# Designing a minibinder for a gamma-glutamylcyclotransferase family protein

A tyrosine on a surface loop sits at the heart of this binding site, touched by two helices of the starting binder. It belongs to the target, a gamma-glutamylcyclotransferase family protein from Pseudoalteromonas xiamenensis. Every structure and binding outcome here is computed, and none is measured.

Target sequence: MPAHLFVYGTLLKKLNLPCYRYIQKVADFVGEAKTHGVLWDLGNYPGLQVDATAGAVMGELFKLKEPLDWHELDAYEDFHPNDLAGSLYLRIETQVLLANDKPQRAWVYHYQGPMHFAKVIEHGDYALHRQTLRLPRR

Starting binder, 78 residues: MTREEIAALILAEGARAYDREHRAQPATGENIARLKRLTREFGRELDEIEREAPGLSEEELRRKVRELVERYNRRIRR

Here is the predicted structure of the unmutated complex.
């Protein structure tokens, strides 16, 4: 079981949105990291579809505290462990790379929801994308 | 355009109308979680309409999509 969590969206430390408190309760910041996949703009939040053959997706790595309590994070991401098909995101394992390309196994919230309004974020960096959209930081 | 292509355009128009209302909402932590739940539900219902589309006239499909979008946009604005 991975001891780390990779985030790439509204939970980013650098965005400092109110929802970041859900991460602070359960994990400590390690550093910037990246994974591979397709990153989608879904409106007020992004979605990552993990894919080792796709481009880089920028994010942050956190070390999980013990004891693990996924309740609030899973609720925030609409992940239902007892109803995988009815979940907007799935918490899955993936490989990420730290700034020095050091590999690390981590949990990530993989998007499996509707794609009708999804717009690709070609450069794979949600924080940068959000700045160009002038979204409120609240 | 094929019948399938027309249906895809109608569904895409509905999704864009929902997306426009979604993107107009505040991006607060609590509101983001609410929007995720609504988007999951909207997506499931839109997929149902897509599965029904081969058996619907263009007019019937447009009505179903419009009614879905109106219902969810009211919920979003609440």
């Amino acid at each position: 079981m991975p001891a780390h969590l990779f985030v790439y969206g509204t939970l980013l430390k650098k965005l400092n949105l109110p929802c970041y408190r859900y991460i602070q309760k359960v994990a400590d910041f390690v550093g910037e990291a990246k994974t591979h996949g397709v990153l989608w703009d879904l409106g007020n939040y992004p979605g990552l579809q993990v894919d080792a053959t796709a481009g880089a997706v920028m994010g942050e790595l956190f070390k999980l505290k013990e004891p693990l309590d996924w309740h609030e994070l899973d609720a925030y991401e609409d992940f239902h462990p007892n109803d995988l098909a009815g979940s907007l995101y799935l918490r899955i394992e993936t490989q990420v790379l730290l700034a020095n390309d050091k590999p690390q196994r981590a949990w990530v919230y993989h998007y499996q929801g509707p794609m009708h309004f999804a717009k690709v974020i070609e450069h794979g960096d949600y924080a940068l994308h959000r700045q160009t959209l002038r979204l409120p930081r609240r | 355009m094929t019948r399938e292509e027309i249906a895809a355009l109608i569904l895409a128009e509905g999704a864009r109308a929902y997306d426009r209302e979604h993107r107009a909402q505040p991006a607060t932590g609590e509101n983001i979680a609410r929007l995720k739940r609504l988007t999951r539900e909207f997506g499931r219902e839109l997929d149902e309409i897509e599965r029904e589309a081969p058996g619907l006239s263009e007019e019937e499909l447009r009505r179903k999509v419009r009614e879905l979008v109106e219902r969810y946009n009211r919920r979003i604005r609440r």

That tyrosine is the target's Tyr45, on a loop with Leu42, Gly43 and Asn44. The target also offers a patch around His116 and Phe117, and a stretch running from Tyr76 to the acidic Glu77 and Asp78. All edits are to the binder, and each variant is compared with its parent, the best design so far.

## The central loop and the acidic stretch

Does histidine 22 to glutamine undermine the parent's predicted binding? No, it keeps pace, and the parent stays. His22, on the first helix, packs against the target's Asn44 and Tyr45 and hydrogen bonds to Asn44 through its backbone. Glutamine keeps that bond and trades the packing for a hydrogen bond to the backbone of the target's Leu42, apparently an even exchange.

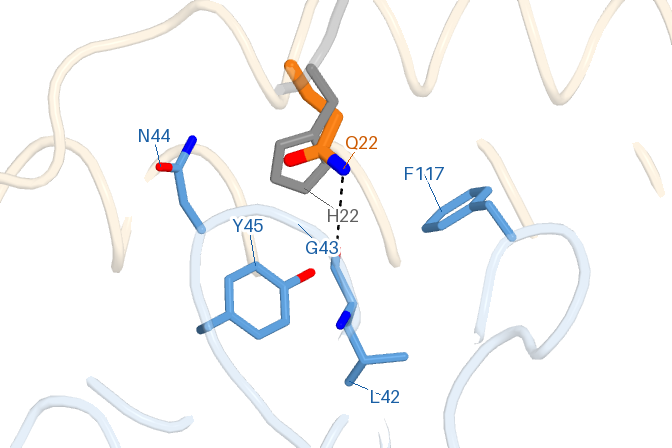
Histidine 22 to glutamine, with the old side chain in gray, the new one in orange, and target residues including Leu42, Asn44 and Tyr45 in blue. Only one of the repeated predictions is pictured each time, with dashes for its possible hydrogen bonds; a bond that most other predictions lack is treated as absent in the text.

Would lysine 36 to arginine, together with glutamate 50 to asparagine, be a gain or a loss for predicted binding? A loss. Both lie on the second helix. Like lysine, Arg36 packs against the target's Tyr45, Leu88 and Tyr89 and forms a salt bridge with Glu77; it also bonds to the backbone of Tyr76. Position 50 has no steady contact either way. The contacts do not explain the loss, and neither edit can be singled out.

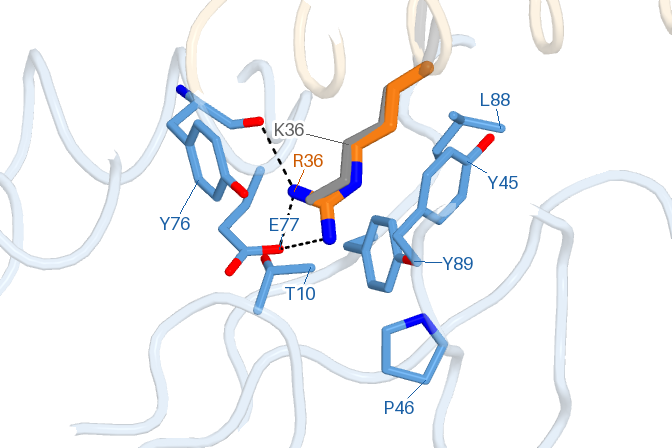
Lysine 36 to arginine among the target's Tyr45, Tyr76, Glu77, Leu88 and Tyr89.

Is isoleucine 32 to serine bad news for predicted binding? No, it is good news, and this variant becomes the parent. Ile32, on the second helix, packs against the target's Thr10, Tyr45 and Tyr76, while the small, polar serine touches only Tyr76. The binder's His22 gains packing on the target's Gly43, so the binder may settle differently, but the contacts offer no clear reason for the gain.

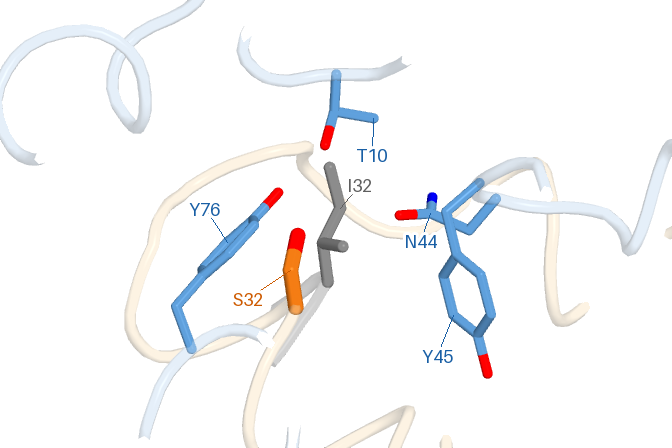
Isoleucine 32 to serine beside the target's Thr10, Tyr45 and Tyr76.

With arginine 40 to aspartate, would the modelled binder hold on more firmly? No, far less firmly. Arg40 reaches from the second helix to form a salt bridge with the target's Asp78 and a hydrogen bond to the backbone of Gly86. The variant cannot be placed reliably on the target. Setting one negative charge against another is a likely cause.

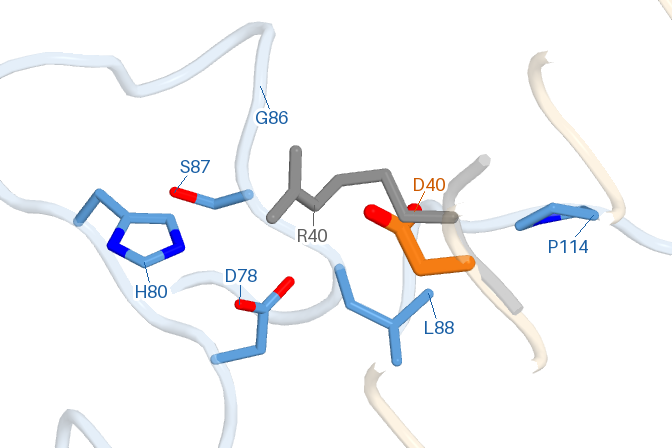
Arginine 40 to aspartate near the target's Asp78, Gly86 and Leu88.

## The flanks and the loop backbone

Would a variant with threonine 28 to aspartate and leucine 46 to threonine be expected to bind less well than the parent? No, it would bind better, and both edits are carried forward. In the loop between the helices, Thr28 grazes the target's Pro18 and Tyr76, whereas Asp28 grazes Leu17, Pro18 and Arg130, whose positive charge may suit it. On the second helix, Leu46 packs against the target's His116 and Phe117, but Thr46 makes no steady contact. This comparison cannot divide the credit.

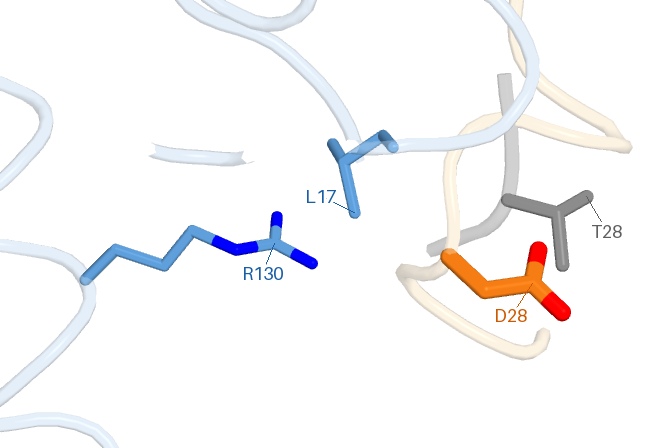
Threonine 28 to aspartate near the target's Leu17 and Arg130, with the old binder laid onto the new pose.

Does histidine 22 to tyrosine undermine the parent's predicted binding? Yes, severely. In this parent, His22 packs along the target's Gly43, Asn44 and Tyr45 and hydrogen bonds to the backbone of Leu42 and Asn44. With tyrosine, no dependable bound arrangement emerges. The larger ring probably does not fit so close to the loop.

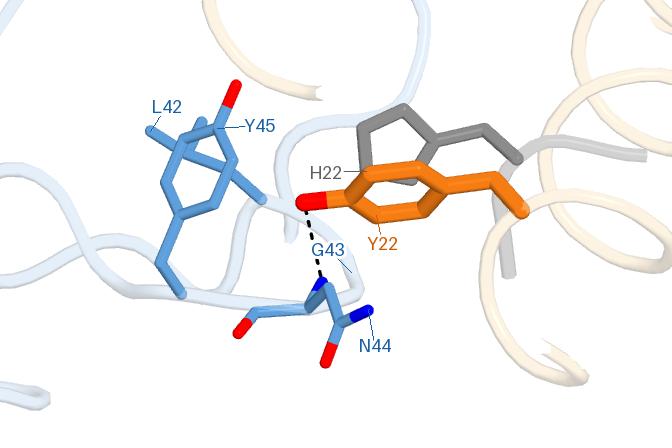
Histidine 22 to tyrosine at the target's loop from Leu42 to Tyr45.

Would histidine 22 to glutamate be a gain or a loss for predicted binding? A large loss. The binder shifts, and Glu22 gives up the loop for a salt bridge with the target's Arg137. A charged carboxylate cannot donate hydrogen bonds to backbone carbonyls as histidine and glutamine can, which may be why it leaves.

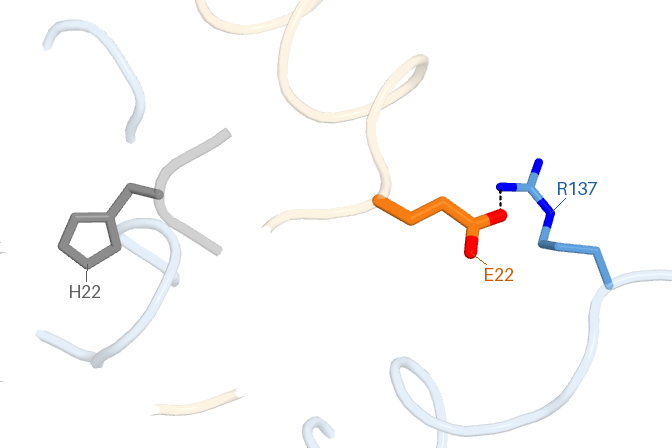
Histidine 22 to glutamate with the target's Arg137, the old binder laid onto the new pose.

## The acidic stretch and the tyrosines

Is arginine 40 to threonine bad news for predicted binding? Yes, it is. Threonine hydrogen bonds to the target's Asp78 but loses the salt bridge, the bond to Gly86 and the packing on Ser87 and Leu88. A neutral residue costs less than aspartate did earlier, suggesting that this position favors positive charge and reach.

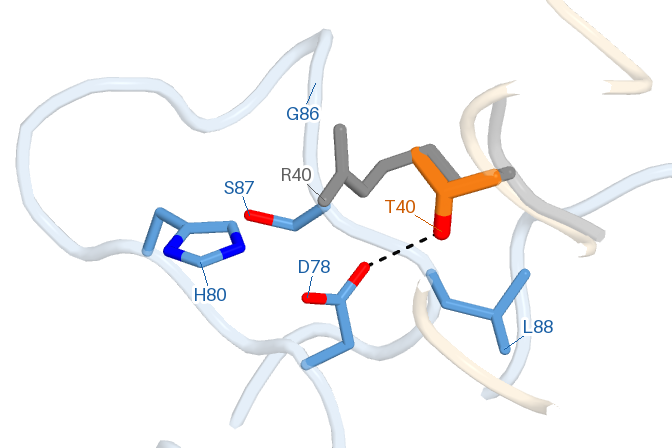
Arginine 40 to threonine near the target's Asp78, Gly86, Ser87 and Leu88.

With arginine 16 to histidine and lysine 36 to isoleucine, would the modelled binder hold on more firmly? No, far less firmly, and its position on the target becomes uncertain. Arg16, on the first helix, has no steady contact in the parent. Lys36 lies against the target's Tyr45, Leu88 and Tyr89 and pairs with Glu77, which a short, uncharged isoleucine cannot do. That makes position 36 the likelier cause, though the edits are not tested apart.

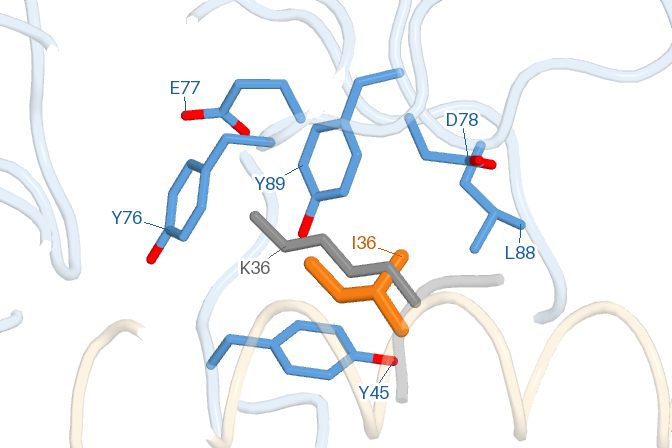
Lysine 36 to isoleucine among the target's Tyr45, Glu77, Leu88 and Tyr89.

Would the serine 32 to isoleucine variant be expected to bind less well than the parent? No, it would bind better, and it becomes the parent. Isoleucine again packs on the target's Thr10 and Tyr45 as well as Tyr76. The first helix also changes its contacts: Ile10 meets the target's His116, Leu11 meets Phe117, and Tyr18 bonds to the backbone of Leu42. Since the opposite edit also helped, the preference at position 32 seems to depend on Asp28, Thr46 or both.

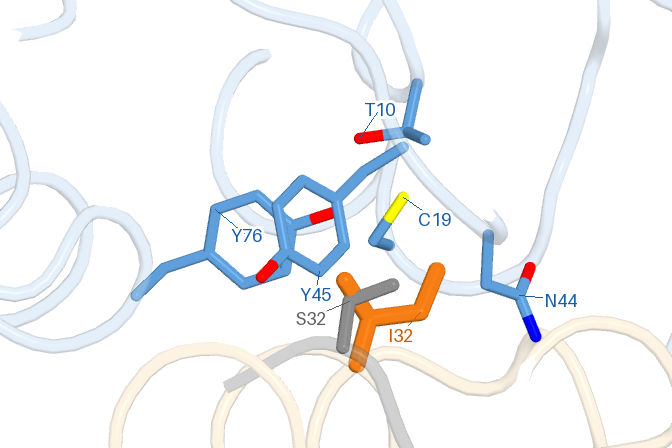
Serine 32 to isoleucine beside the target's Thr10, Tyr45 and Tyr76.

## The first helix and the aromatic patch

Does histidine 22 to glutamine undermine the predicted binding of this parent? Yes, this time it does. Glutamine again bonds to the backbone of the target's Leu42 while giving up packing on Gly43, Asn44 and Tyr45. The new contacts of the binder's Ile10, Leu11 and Tyr18 also disappear. An exchange that was even in the starting design appears costly in this setting.

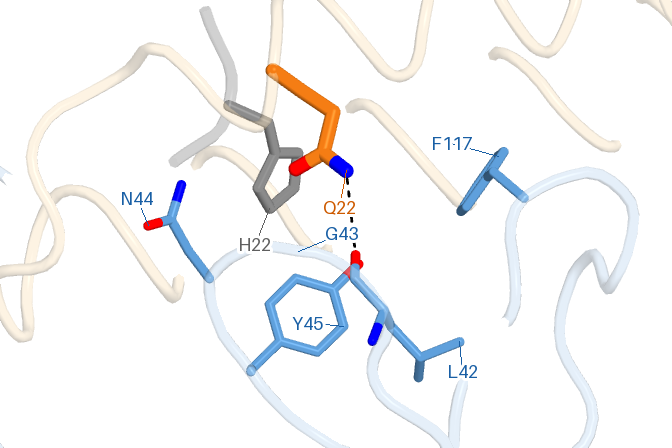
Histidine 22 to glutamine beside the target's Leu42, Gly43, Asn44 and Tyr45.

Would alanine 8 to glutamate be a gain or a loss for predicted binding? A loss. Neither side chain steadily touches the target from this spot on the first helix, so local contacts give no explanation. The binder's Ile10, Leu11 and Tyr18 lose the same contacts as before, while its Ala15 and Asp19 return to the target's His116 and Phe117.

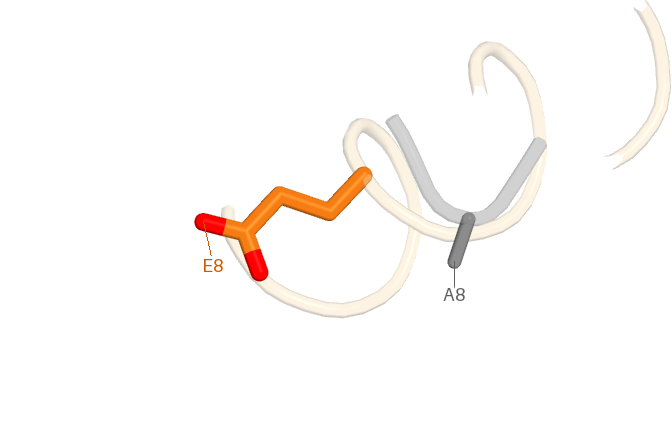
Alanine 8 to glutamate, with the old binder laid onto the new pose and no target residue close enough to draw.

Is leucine 9 to alanine bad news for predicted binding? Yes, it is. This neighboring position also has no steady target contact before or after, yet the same first-helix contacts vanish. Leucine may help support the binder's own fold, though the contacts do not show this.

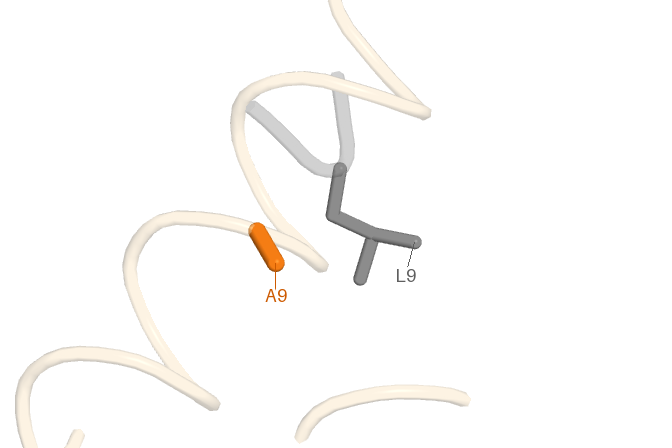
Leucine 9 to alanine, with no target residue close enough to draw.

With threonine 46 to leucine, would the modelled binder hold on more firmly? No, far less firmly. In this parent Thr46 packs on the target's His116, and leucine does too, but the binder's Ile10 loses its contact with that histidine. The bulkier leucine may crowd the patch. This single edit shows that threonine matters here when Asp28 and Ile32 are present.

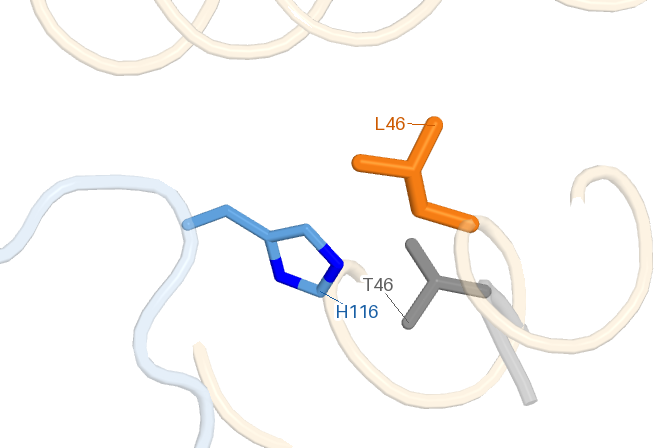
Threonine 46 to leucine against the target's His116.

Would the alanine 7 to glycine variant be expected to bind less well than the parent? Yes, less well. Ala7 only brushes the target's His116, and glycine has no steady contact. Glycine also tends to loosen helices, which could account for the neighboring Ile10 and Leu11 losing their contacts.

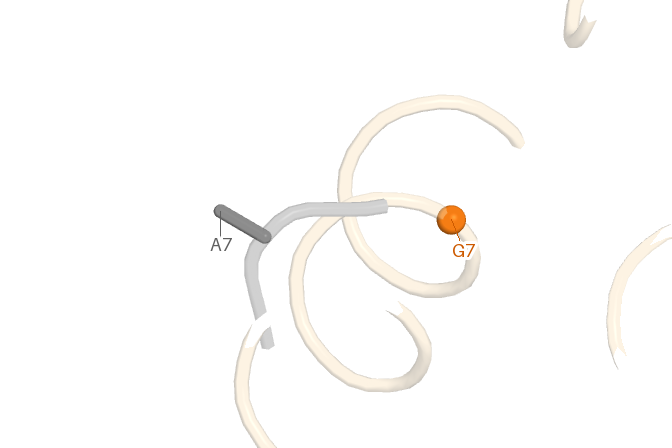
Alanine 7 to glycine, with the old binder laid onto the new pose and no target residue close enough to draw.

## The central loop and the edges of the second helix

Do histidine 22 to lysine and leucine 35 to serine together undermine the parent's predicted binding? Yes, severely. Lys22 keeps only the bond from its own backbone to the target's Asn44. On the second helix, Leu35 packs against Asn44, whereas serine merely grazes Tyr45. Both edits take packing away from the same loop, and their shares of the loss are unknown.

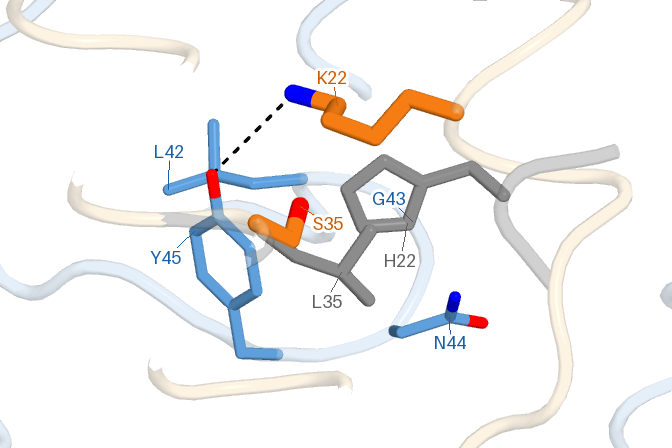
Histidine 22 to lysine and leucine 35 to serine around the target's loop from Leu42 to Tyr45.

Would arginine 37 to tyrosine be a gain or a loss for predicted binding? A large loss. Arg37 has only a glancing contact with the target's Asp78, and tyrosine has no steady one. Positive charge near the acidic stretch may help at a distance, but so slight a contact does not explain the size of the effect.

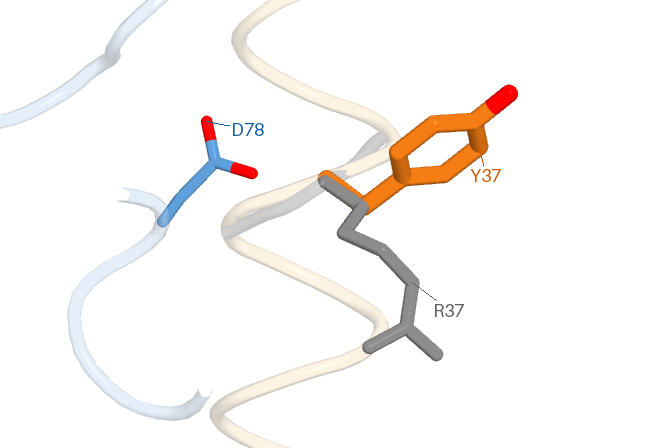
Arginine 37 to tyrosine near the target's Asp78.

Is histidine 22 to glutamine, combined with arginine 44 to glutamine, bad news for predicted binding? Yes, it is. Gln22 makes its familiar trade of loop packing for a bond to the target's Leu42. The binder's Arg44 has no steady contact, and Gln44 just brushes the target's Gly86. Gln22 alone already sets this parent back, so the second edit need not be at fault.

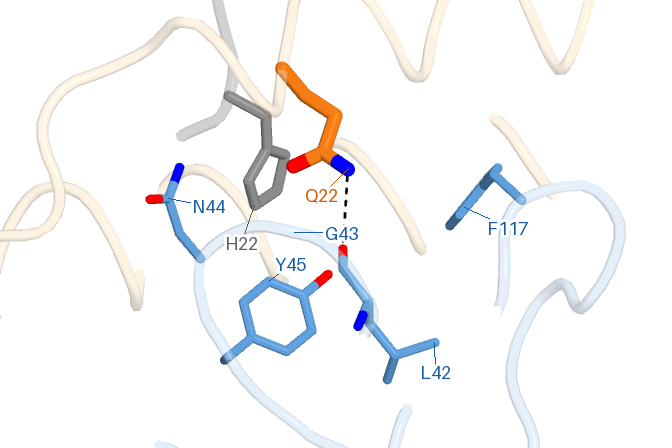
Histidine 22 to glutamine next to the target's Leu42, Gly43, Asn44 and Tyr45.

With phenylalanine 42 to methionine, would the modelled binder hold on more firmly? No, less firmly. The binder's Phe42 packs against the target's His116 and Phe117, while methionine steadily touches neither. A flat, rigid ring seems to suit these two rings better than a flexible chain does.

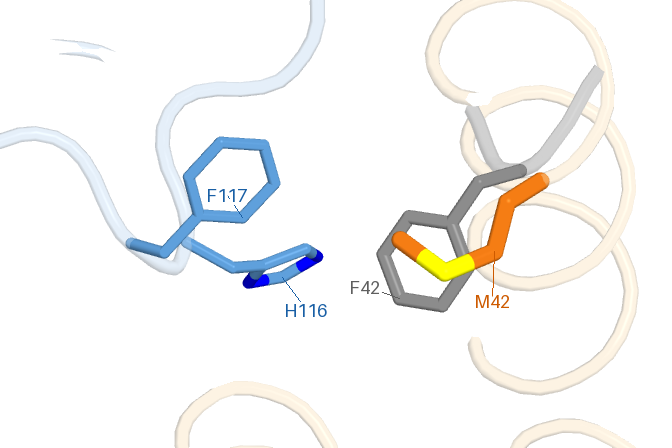
Phenylalanine 42 to methionine beside the target's His116 and Phe117.

## The whole interface

The best design is the parent that regained Ile32. It differs from the start only by threonine 28 to aspartate and leucine 46 to threonine, yet it is predicted to bind far better, with a confidently modelled interface. The contacts of its Ile10, Leu11 and Tyr18 noted above vanish in every later variant, wherever the edit lies, so that arrangement may be delicate and its loss says little about any one edit.

Final binder: MTREEIAALILAEGARAYDREHRAQPADGENIARLKRLTREFGRETDEIEREAPGLSEEELRRKVRELVERYNRRIRR

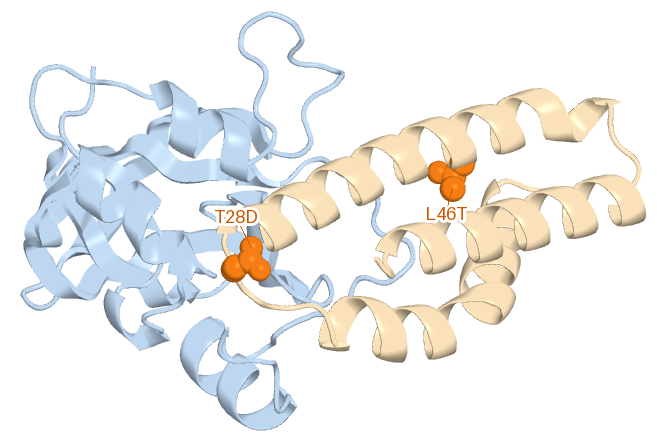
The final complex, with the target in pale blue, the binder in pale orange, and side chains that differ from the start as orange spheres.

At the target's central loop, the predictions favor histidine at binder position 22, able both to pack and to hydrogen bond; glutamine at best matches it. Leu35 and Thr39 also meet this loop. Isoleucine at 32 covers the target's Thr10, Tyr45 and Tyr76, though it is preferred to serine only once Asp28 and Thr46 are in place.

Facing the target's Glu77 and Asp78, the predictions favor long, positive side chains: Arg40, the nearby Arg37 and probably Lys36, which is only ever edited alongside another residue. At the target's His116 and Phe117, they favor an aromatic ring at binder position 42 and a compact threonine at 46, with Ile10 and Leu11 packing from the first helix.

They disfavor tyrosine or glutamate at 22, a short or acidic residue at 40, tyrosine at 37 and leucine at 46. They also disfavor the edits tried at positions 7 to 9, even though those residues have little or no contact with the target.